Engineer: An arginine stands out at this site on the Campylobacter copper chaperone PCu(A)C, on a strand leading into a proline-rich loop. Our binder is a nanobody, and both chains are numbered sequentially.

Target: MKKILSLCVLSSFILANEITINDPYVRQTPPNSKTTAFFMEIKNNSDKDVKLIKAQSSLSDTTEIHDHIMENGKKMMVQIPQITIKAHSSAILQPGGMHIMVLNLNQNITQDTKANLTLYFDDNSTIKLENINSKSIKK

Starting nanobody: EVQLVESGGGVVQPGGSLRLSCVASRITVSTSTMAWYRQTPGNQRDWLATIDFQGYKTYADSVKGRFTVSRDNAKNTVYLQMNSLRPEDTALYYCRDFWTDYWGQGTLVTVSS

A model of the two together, with the target as the first chain:
């Protein structure tokens, strides 16, 4: 009974119930592409800042968190260690901004592709997203 | 503001060659994934070639072996070398920064005898 009452260990799996993921998708790619990206809104409904620190995708063993920064008047894609989602605010992961990059793809990303993604936060919470749809870029 | 400017289009006979250029402003080509597309009137843009931010190159089957994508990071420029041109290659050619969604205005290639 004492091991079951160690609720502190179970609380290490605290789900980010106050974190909401809206409109997640993975980007369709040309055939044989080695990279793709996930885009979404990460909404923090809590009273404290949280940080997305890691992601894992069903599409590859290798993911990175990326952003675009301005360097000497030029937009530059860079890897960043984390995304901070401030209390009662959102982080928007979108083309030209922040995104979760998948490297070393193990399949083409087509209209029929479904992907899973696990998000890890600095408070030890996780969010599992299943059956994420793909989208193309429209013009 | 980010701009992509294509050039090098023109009129060429079948079997000829052209090199297209895409000069980027306010975006760094060496950390970008750059792609070439083409469009004929009344149709969607067709993907042709990509050079990703790690330097990996991919091609559509219709152009593989005839077209080569490359970049010159010092000039902030992406190229499409087009060889063995055919009448069906006649189109408006665009470059694109894939992850930021910026497009150029296009350059016209006409392949006719």
């Amino acid at each position: 009974m004492k091991k079951i009452l160690s609720l502190c260990v179970l609380s290490s799996f605290i789900l980010a119930n106050e974190i909401t993921i809206n409109d997640p998708y993975v980007r369709q790619t040309p055939p044989n592409s080695k990279t793709t990206a996930f885009f979404m809104e990460i909404k923090n409904n809590s009273d404290k800042d949280v940080k997305l620190i890691k992601a894992q995708s069903s599409l590859s063993d290798t993911t990175e968190i990326h952003d675009h920064i301005m360097e000497n008047g030029k937009k530059m894609m860079v890897q960043i260690p984390q995304i901070t989602i401030k209390a009662h605010s959102s982080a928007i992961l979108q083309p030209g901004g922040m995104h979760i990059m998948v490297l070393n793809l193990n399949q083409n990303i087509t209209q029929d592709t479904k992907a899973n993604l696990t998000l890890y936060f600095d408070d030890n919470s996780t969010i599992k997203l299943e059956n994420i749809n793909s989208k193309s870029i429209k013009k | 503001e980010v701009q992509l400017v294509e050039s090098g289009g023109g009129v060429v006979q079948p079997g000829g060659s052209l090199r297209l250029s895409c000069v980027a402003s306010r975006i760094t080509v060496s950390t970008s994934t750059m792609a070439w597309y083409r469009q004929t009137p009344g149709n969607q843009r067709d993907w042709l070639a990509t050079i990703d931010f790690q330097g990996y190159k991919t091609y559509a089957d219709s152009v593989k072996g005839r077209f080569t994508v490359s970049r010159d990071n010092a000039k902030n420029t992406v190229y499409l070398q087009m060889n063995s041109l055919r009448p069906e290659d006649t189109a408006l050619y665009y470059c694109r920064d894939f992850w930021t969604d910026y497009w150029g205005q296009g350059t016209l290639v006409t392949v006719s005898s």

Analyst: That is target Arg27, which faces the binder's CDR3. All structures and outcomes here are computed rather than measured, so real binding may differ.

Engineer: Would Tyr56Glu, in CDR2, bind better or worse than the starting design?

Analyst: Worse, by prediction. The tyrosine lies against target Lys34, while glutamate hardly reaches it. A ring along the lysine's hydrocarbon stem seems more useful than an opposite charge nearby.

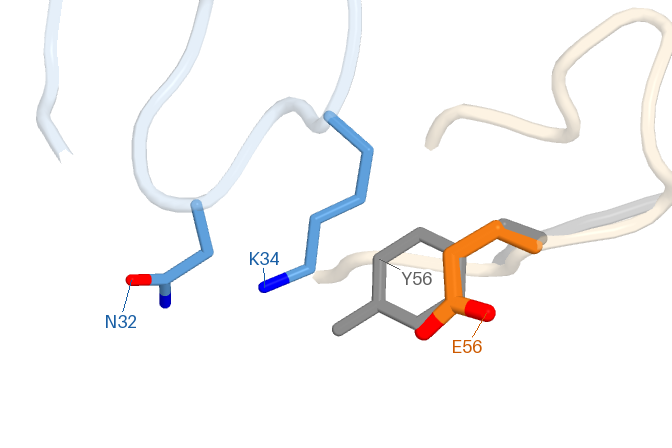
Tyr56Glu near target Asn32 and Lys34, with the old side chain gray, the new one orange and target residues blue. Each close-up shows one of several predicted models, with close polar atoms joined by dashes; the text follows the consensus of the predictions, so the two can differ.

Engineer: Does Thr100Gln, in CDR3, outperform the starting design?

Analyst: It is predicted to, and becomes the working design. Threonine rests against target His68 and Gly96. Glutamine keeps the Gly96 contact and hydrogen-bonds to target Lys75. Its longer polar reach may outweigh the backbone hydrogen bond lost between binder Trp99 and target Gly96.

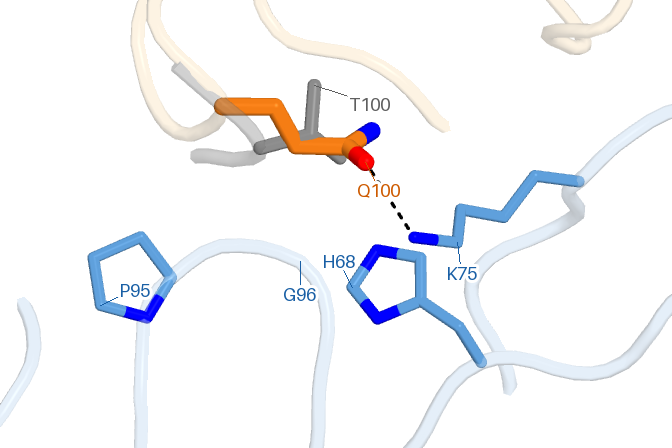
Thr100Gln with target His68, Lys75, Pro95 and Gly96.

Engineer: Does Gln54Arg, in CDR2, give the target a stronger partner than the working design?

Analyst: No, an equivalent one in the model, so glutamine stays. It only grazes target Thr35 and Leu103. Arginine reaches target Asn104, but that hydrogen bond may add little where water can compete.

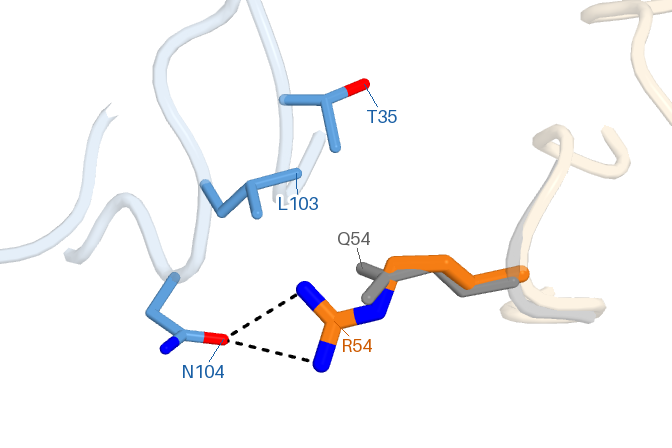
Gln54Arg with target Thr35, Leu103 and Asn104.

Engineer: Is Thr31Asn, in CDR1, a favourable mutation?

Analyst: The prediction is unfavourable. Both residues touch target Met76 and Met77 and hydrogen-bond to the Met77 backbone. However, binder Thr28 loses a hydrogen bond to the target's Lys75 backbone, and binder Phe53 leaves target His66. Asparagine may seat the loops less well.

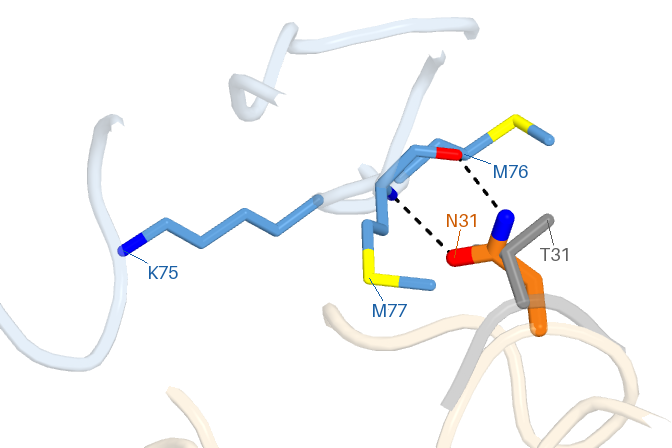
Thr31Asn with target Lys75, Met76 and Met77.

Engineer: Would Phe98Tyr, in CDR3, bind better or worse?

Analyst: Worse, according to the model. Both rings contact target Arg27 and Pro30. Tyrosine adds a hydrogen bond to the target's Gln28 backbone but loses contact with neighbouring Thr29. Accommodating the hydroxyl may shift a well-placed ring.

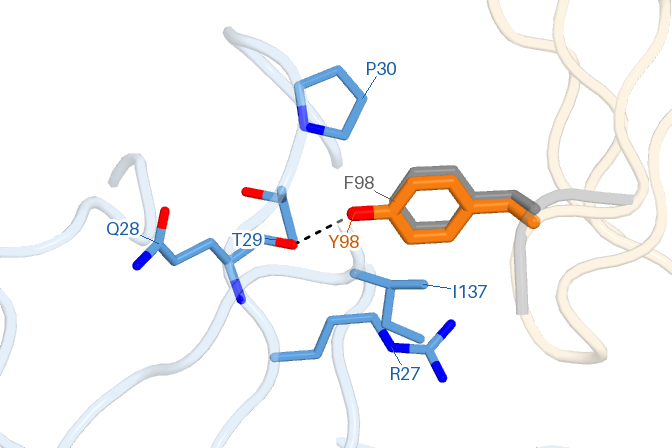
Phe98Tyr with target Arg27, Gln28, Thr29 and Pro30.

Engineer: Does Arg96Tyr, also in CDR3, outperform the working design?

Analyst: Yes, in the prediction, and it is carried forward alongside Gln100. The binder's arginine puts a positive charge close to target Arg27. Tyrosine removes that likely repulsion and rests on target Ile137. Binder framework residues Tyr37 and Gln44 also gain contacts, with target Ile137 and Lys139 respectively.

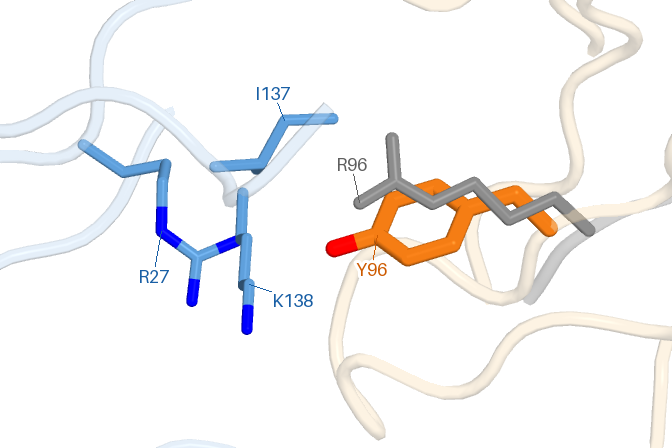
Arg96Tyr with target Arg27, Ile137 and Lys138.

Engineer: Does Tyr96Val make a stronger partner?

Analyst: No, a comparable one by prediction, so tyrosine stays. Valine scarcely meets target Ile137 and those framework contacts go, while binder Trp99 and Gln100 gain others. The ring appears dispensable when a small nonpolar group replaces it.

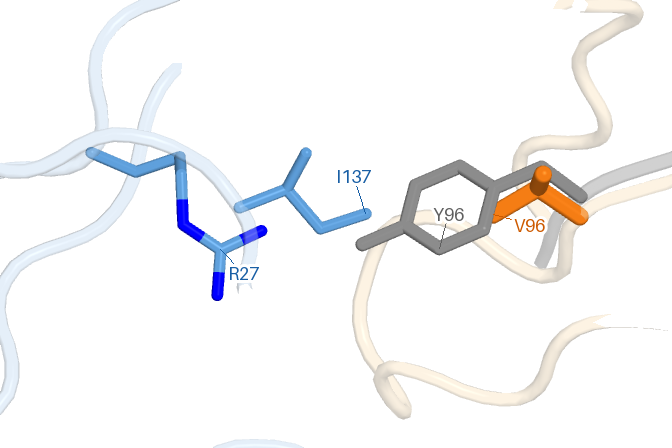
Tyr96Val with target Arg27 and Ile137.

Engineer: Is Ile27Phe, in CDR1, favourable?

Analyst: It is predicted to be neutral. Isoleucine only brushes target Lys74 and Lys75, whereas phenylalanine settles against Lys75. Binder Gln100 meanwhile loses a hydrogen bond it makes to target His68 in the working design, so the changes may cancel.

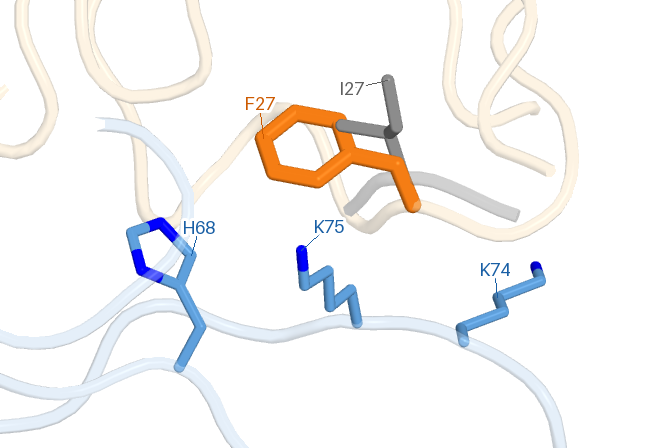
Ile27Phe with target His68, Lys74 and Lys75.

Engineer: Would Ile27His bind better or worse?

Analyst: Neither; the model puts it about level. Histidine also lies against target Lys75, while binder Gln100 stops packing there. Neither ring improves on isoleucine, which stays.

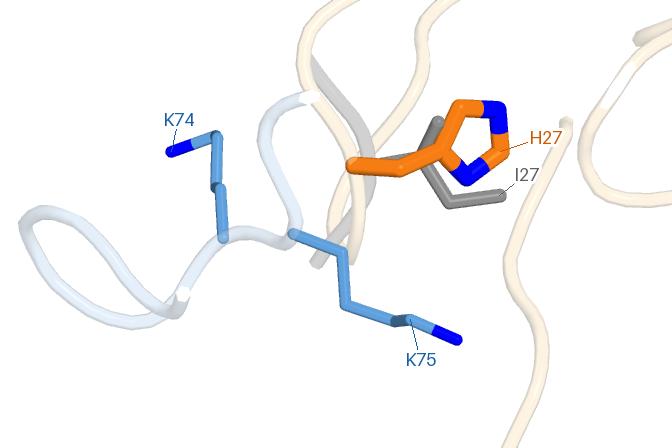
Ile27His with target Lys74 and Lys75.

Engineer: Does Gln100Trp outperform the working design?

Analyst: No, it is predicted to underperform. Glutamine hydrogen-bonds to target His68 and Lys75. Tryptophan covers both, along with target Gly96, but makes neither bond. As with threonine, simple contact seems a poor substitute for polar pairing.

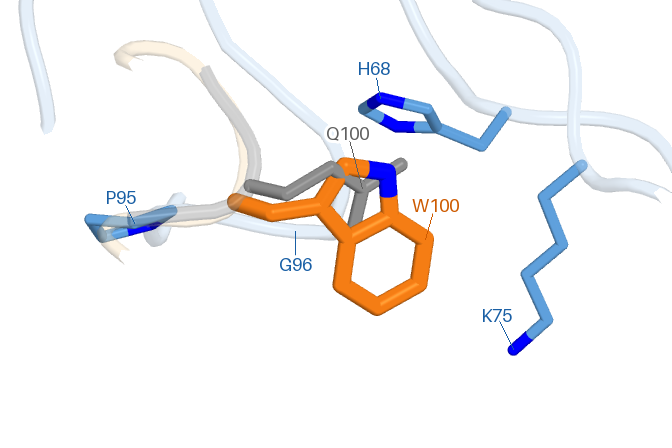
Gln100Trp with target His68, Lys75, Pro95 and Gly96.

Engineer: Does Asp101Tyr, in CDR3, make a stronger partner?

Analyst: No, a far weaker one by prediction. Aspartate sits against target Pro95. Tyrosine keeps that contact, adds target Ile137 and hydrogen-bonds to target Arg27, although binder Phe98 loses Ile137 and Gln100 loses its bond to target His68. The ring may disturb the loop. It also removes a negative charge near Arg27, with which aspartate forms a salt bridge in the starting design.

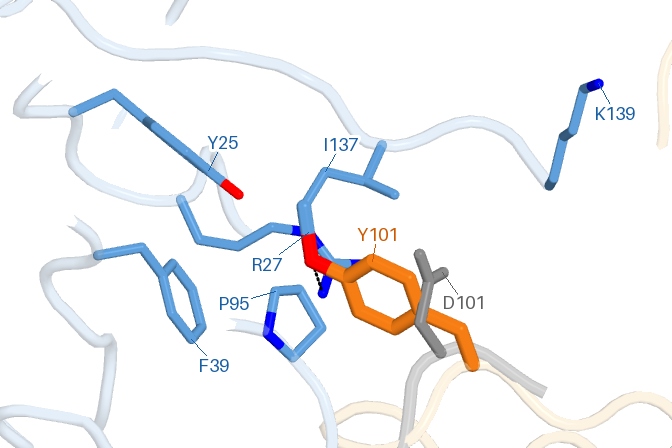
Asp101Tyr with target Arg27, Pro95 and Ile137.

Engineer: Is Asp52Leu, in CDR2, favourable?

Analyst: It is strongly unfavourable in the model. Aspartate makes only glancing contact with target Lys34 and Thr35. Leucine leans on Lys34, but binder Phe53 loses target Thr35 and Leu103, and binder Phe98 loses target Pro30. Aspartate may help position CDR2, or offset the lysine's charge.

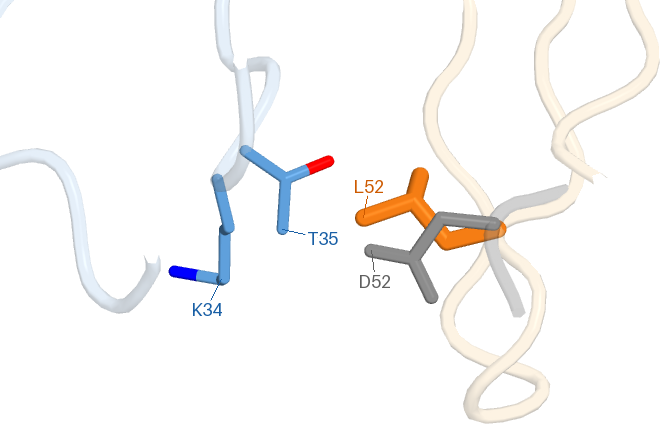
Asp52Leu with target Lys34 and Thr35.

Engineer: Would Thr28Gln, in CDR1, bind better or worse?

Analyst: About the same, by prediction. Both residues touch target Met76 and pair backbone to backbone with target Lys75, a bond that needs no particular side chain.

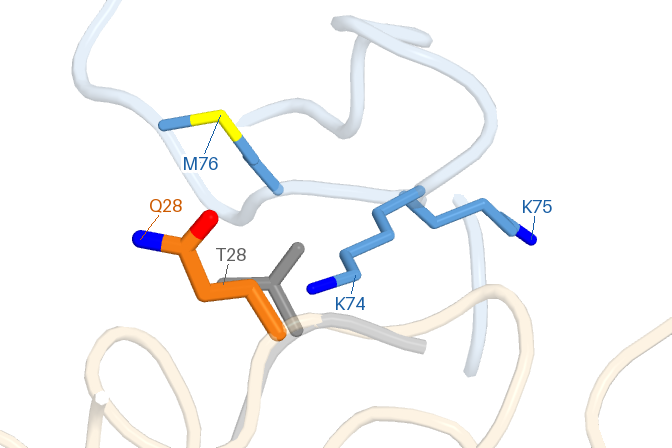
Thr28Gln with target Lys74, Lys75 and Met76.

Engineer: Does Thr28Ile outperform the working design?

Analyst: No, predicted performance is on par, and threonine stays. Isoleucine keeps the same interactions and adds target Lys74. Binder Gln100 loses both hydrogen bonds yet gains other contacts, so those bonds are not a strict requirement.

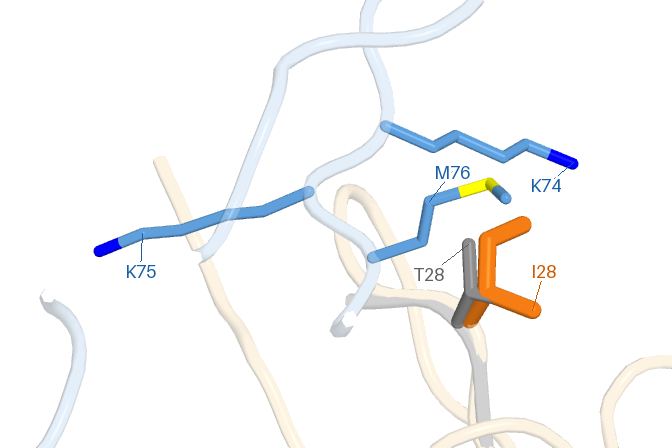
Thr28Ile with target Lys74, Lys75 and Met76.

Engineer: Does Thr58Val, in CDR2, make a stronger partner?

Analyst: No, the model finds it equivalent, so it is not adopted. The two similarly shaped residues both rest against target Asn32, suggesting the hydroxyl contributes little.

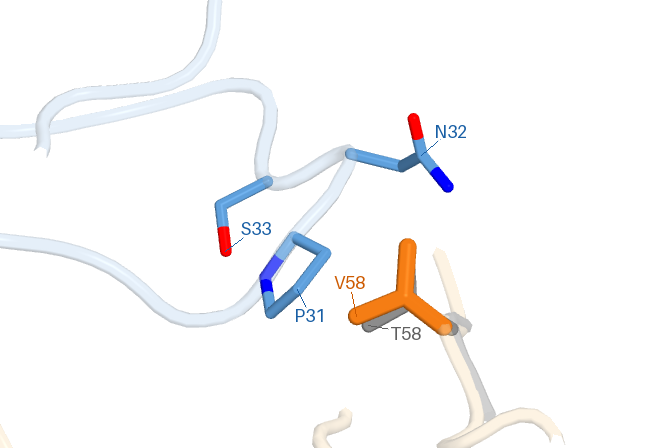
Thr58Val with target Pro31, Asn32 and Ser33.

Engineer: Is Tyr96Asn favourable?

Analyst: It is predicted to be unfavourable. Asparagine gives up target Ile137 and finds no lasting contact, while binder Trp99 loses target Met77 and its backbone bond to target Gly96. Since valine is tolerated, the position seems to need some hydrophobic character as well as freedom from positive charge.

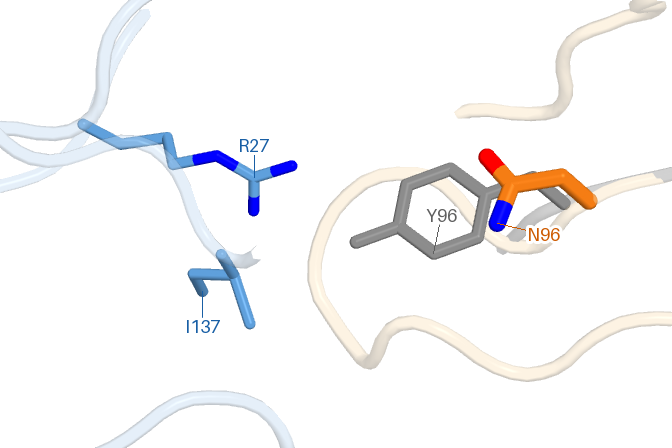
Tyr96Asn with target Arg27 and Ile137.

Engineer: Which design is best overall?

Analyst: The one carrying Thr100Gln and Arg96Tyr. It is predicted to bind far better than the start, with a confidently modelled interface.

Final nanobody: EVQLVESGGGVVQPGGSLRLSCVASRITVSTSTMAWYRQTPGNQRDWLATIDFQGYKTYADSVKGRFTVSRDNAKNTVYLQMNSLRPEDTALYYCYDFWQDYWGQGTLVTVSS

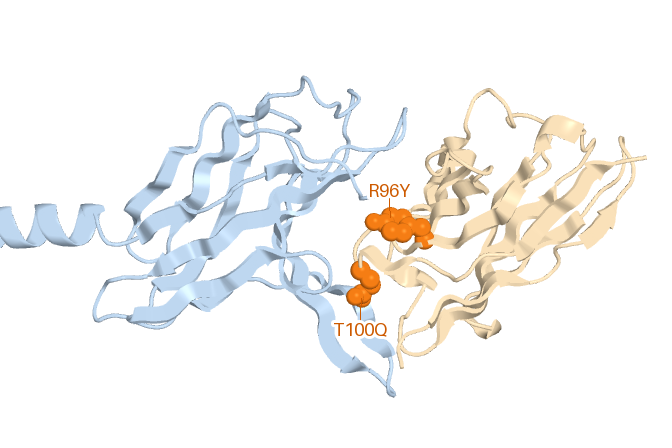
The final complex, with the target pale blue, the binder pale orange and the side chains that differ from the start as orange spheres.

Engineer: What does this target want from a binder?

Analyst: The predictions favor an aromatic core with well-placed polar groups around it. Binder Trp99 and Phe53, neither mutated here, cover the target surface around Thr35, Met77 and Met101, while binder Phe98 lies on target Arg27 and Pro30. Binder position 96 favors tyrosine or valine near target Ile137, and position 100 favors glutamine reaching target His68 and Lys75.

CDR1 pairs with the target backbone at Lys75 and Met77, with threonine preferred over asparagine at binder position 31. Binder Tyr56 suits target Lys34, and binder positions 27, 28, 54 and 58 tolerate the mutations tried.

The predictions argue against arginine or asparagine at binder position 96, a hydroxyl on Phe98 and tryptophan at 100. Most of all, they argue against trading binder Asp52 or Asp101 for bulkier, uncharged residues, however little those aspartates appear to touch.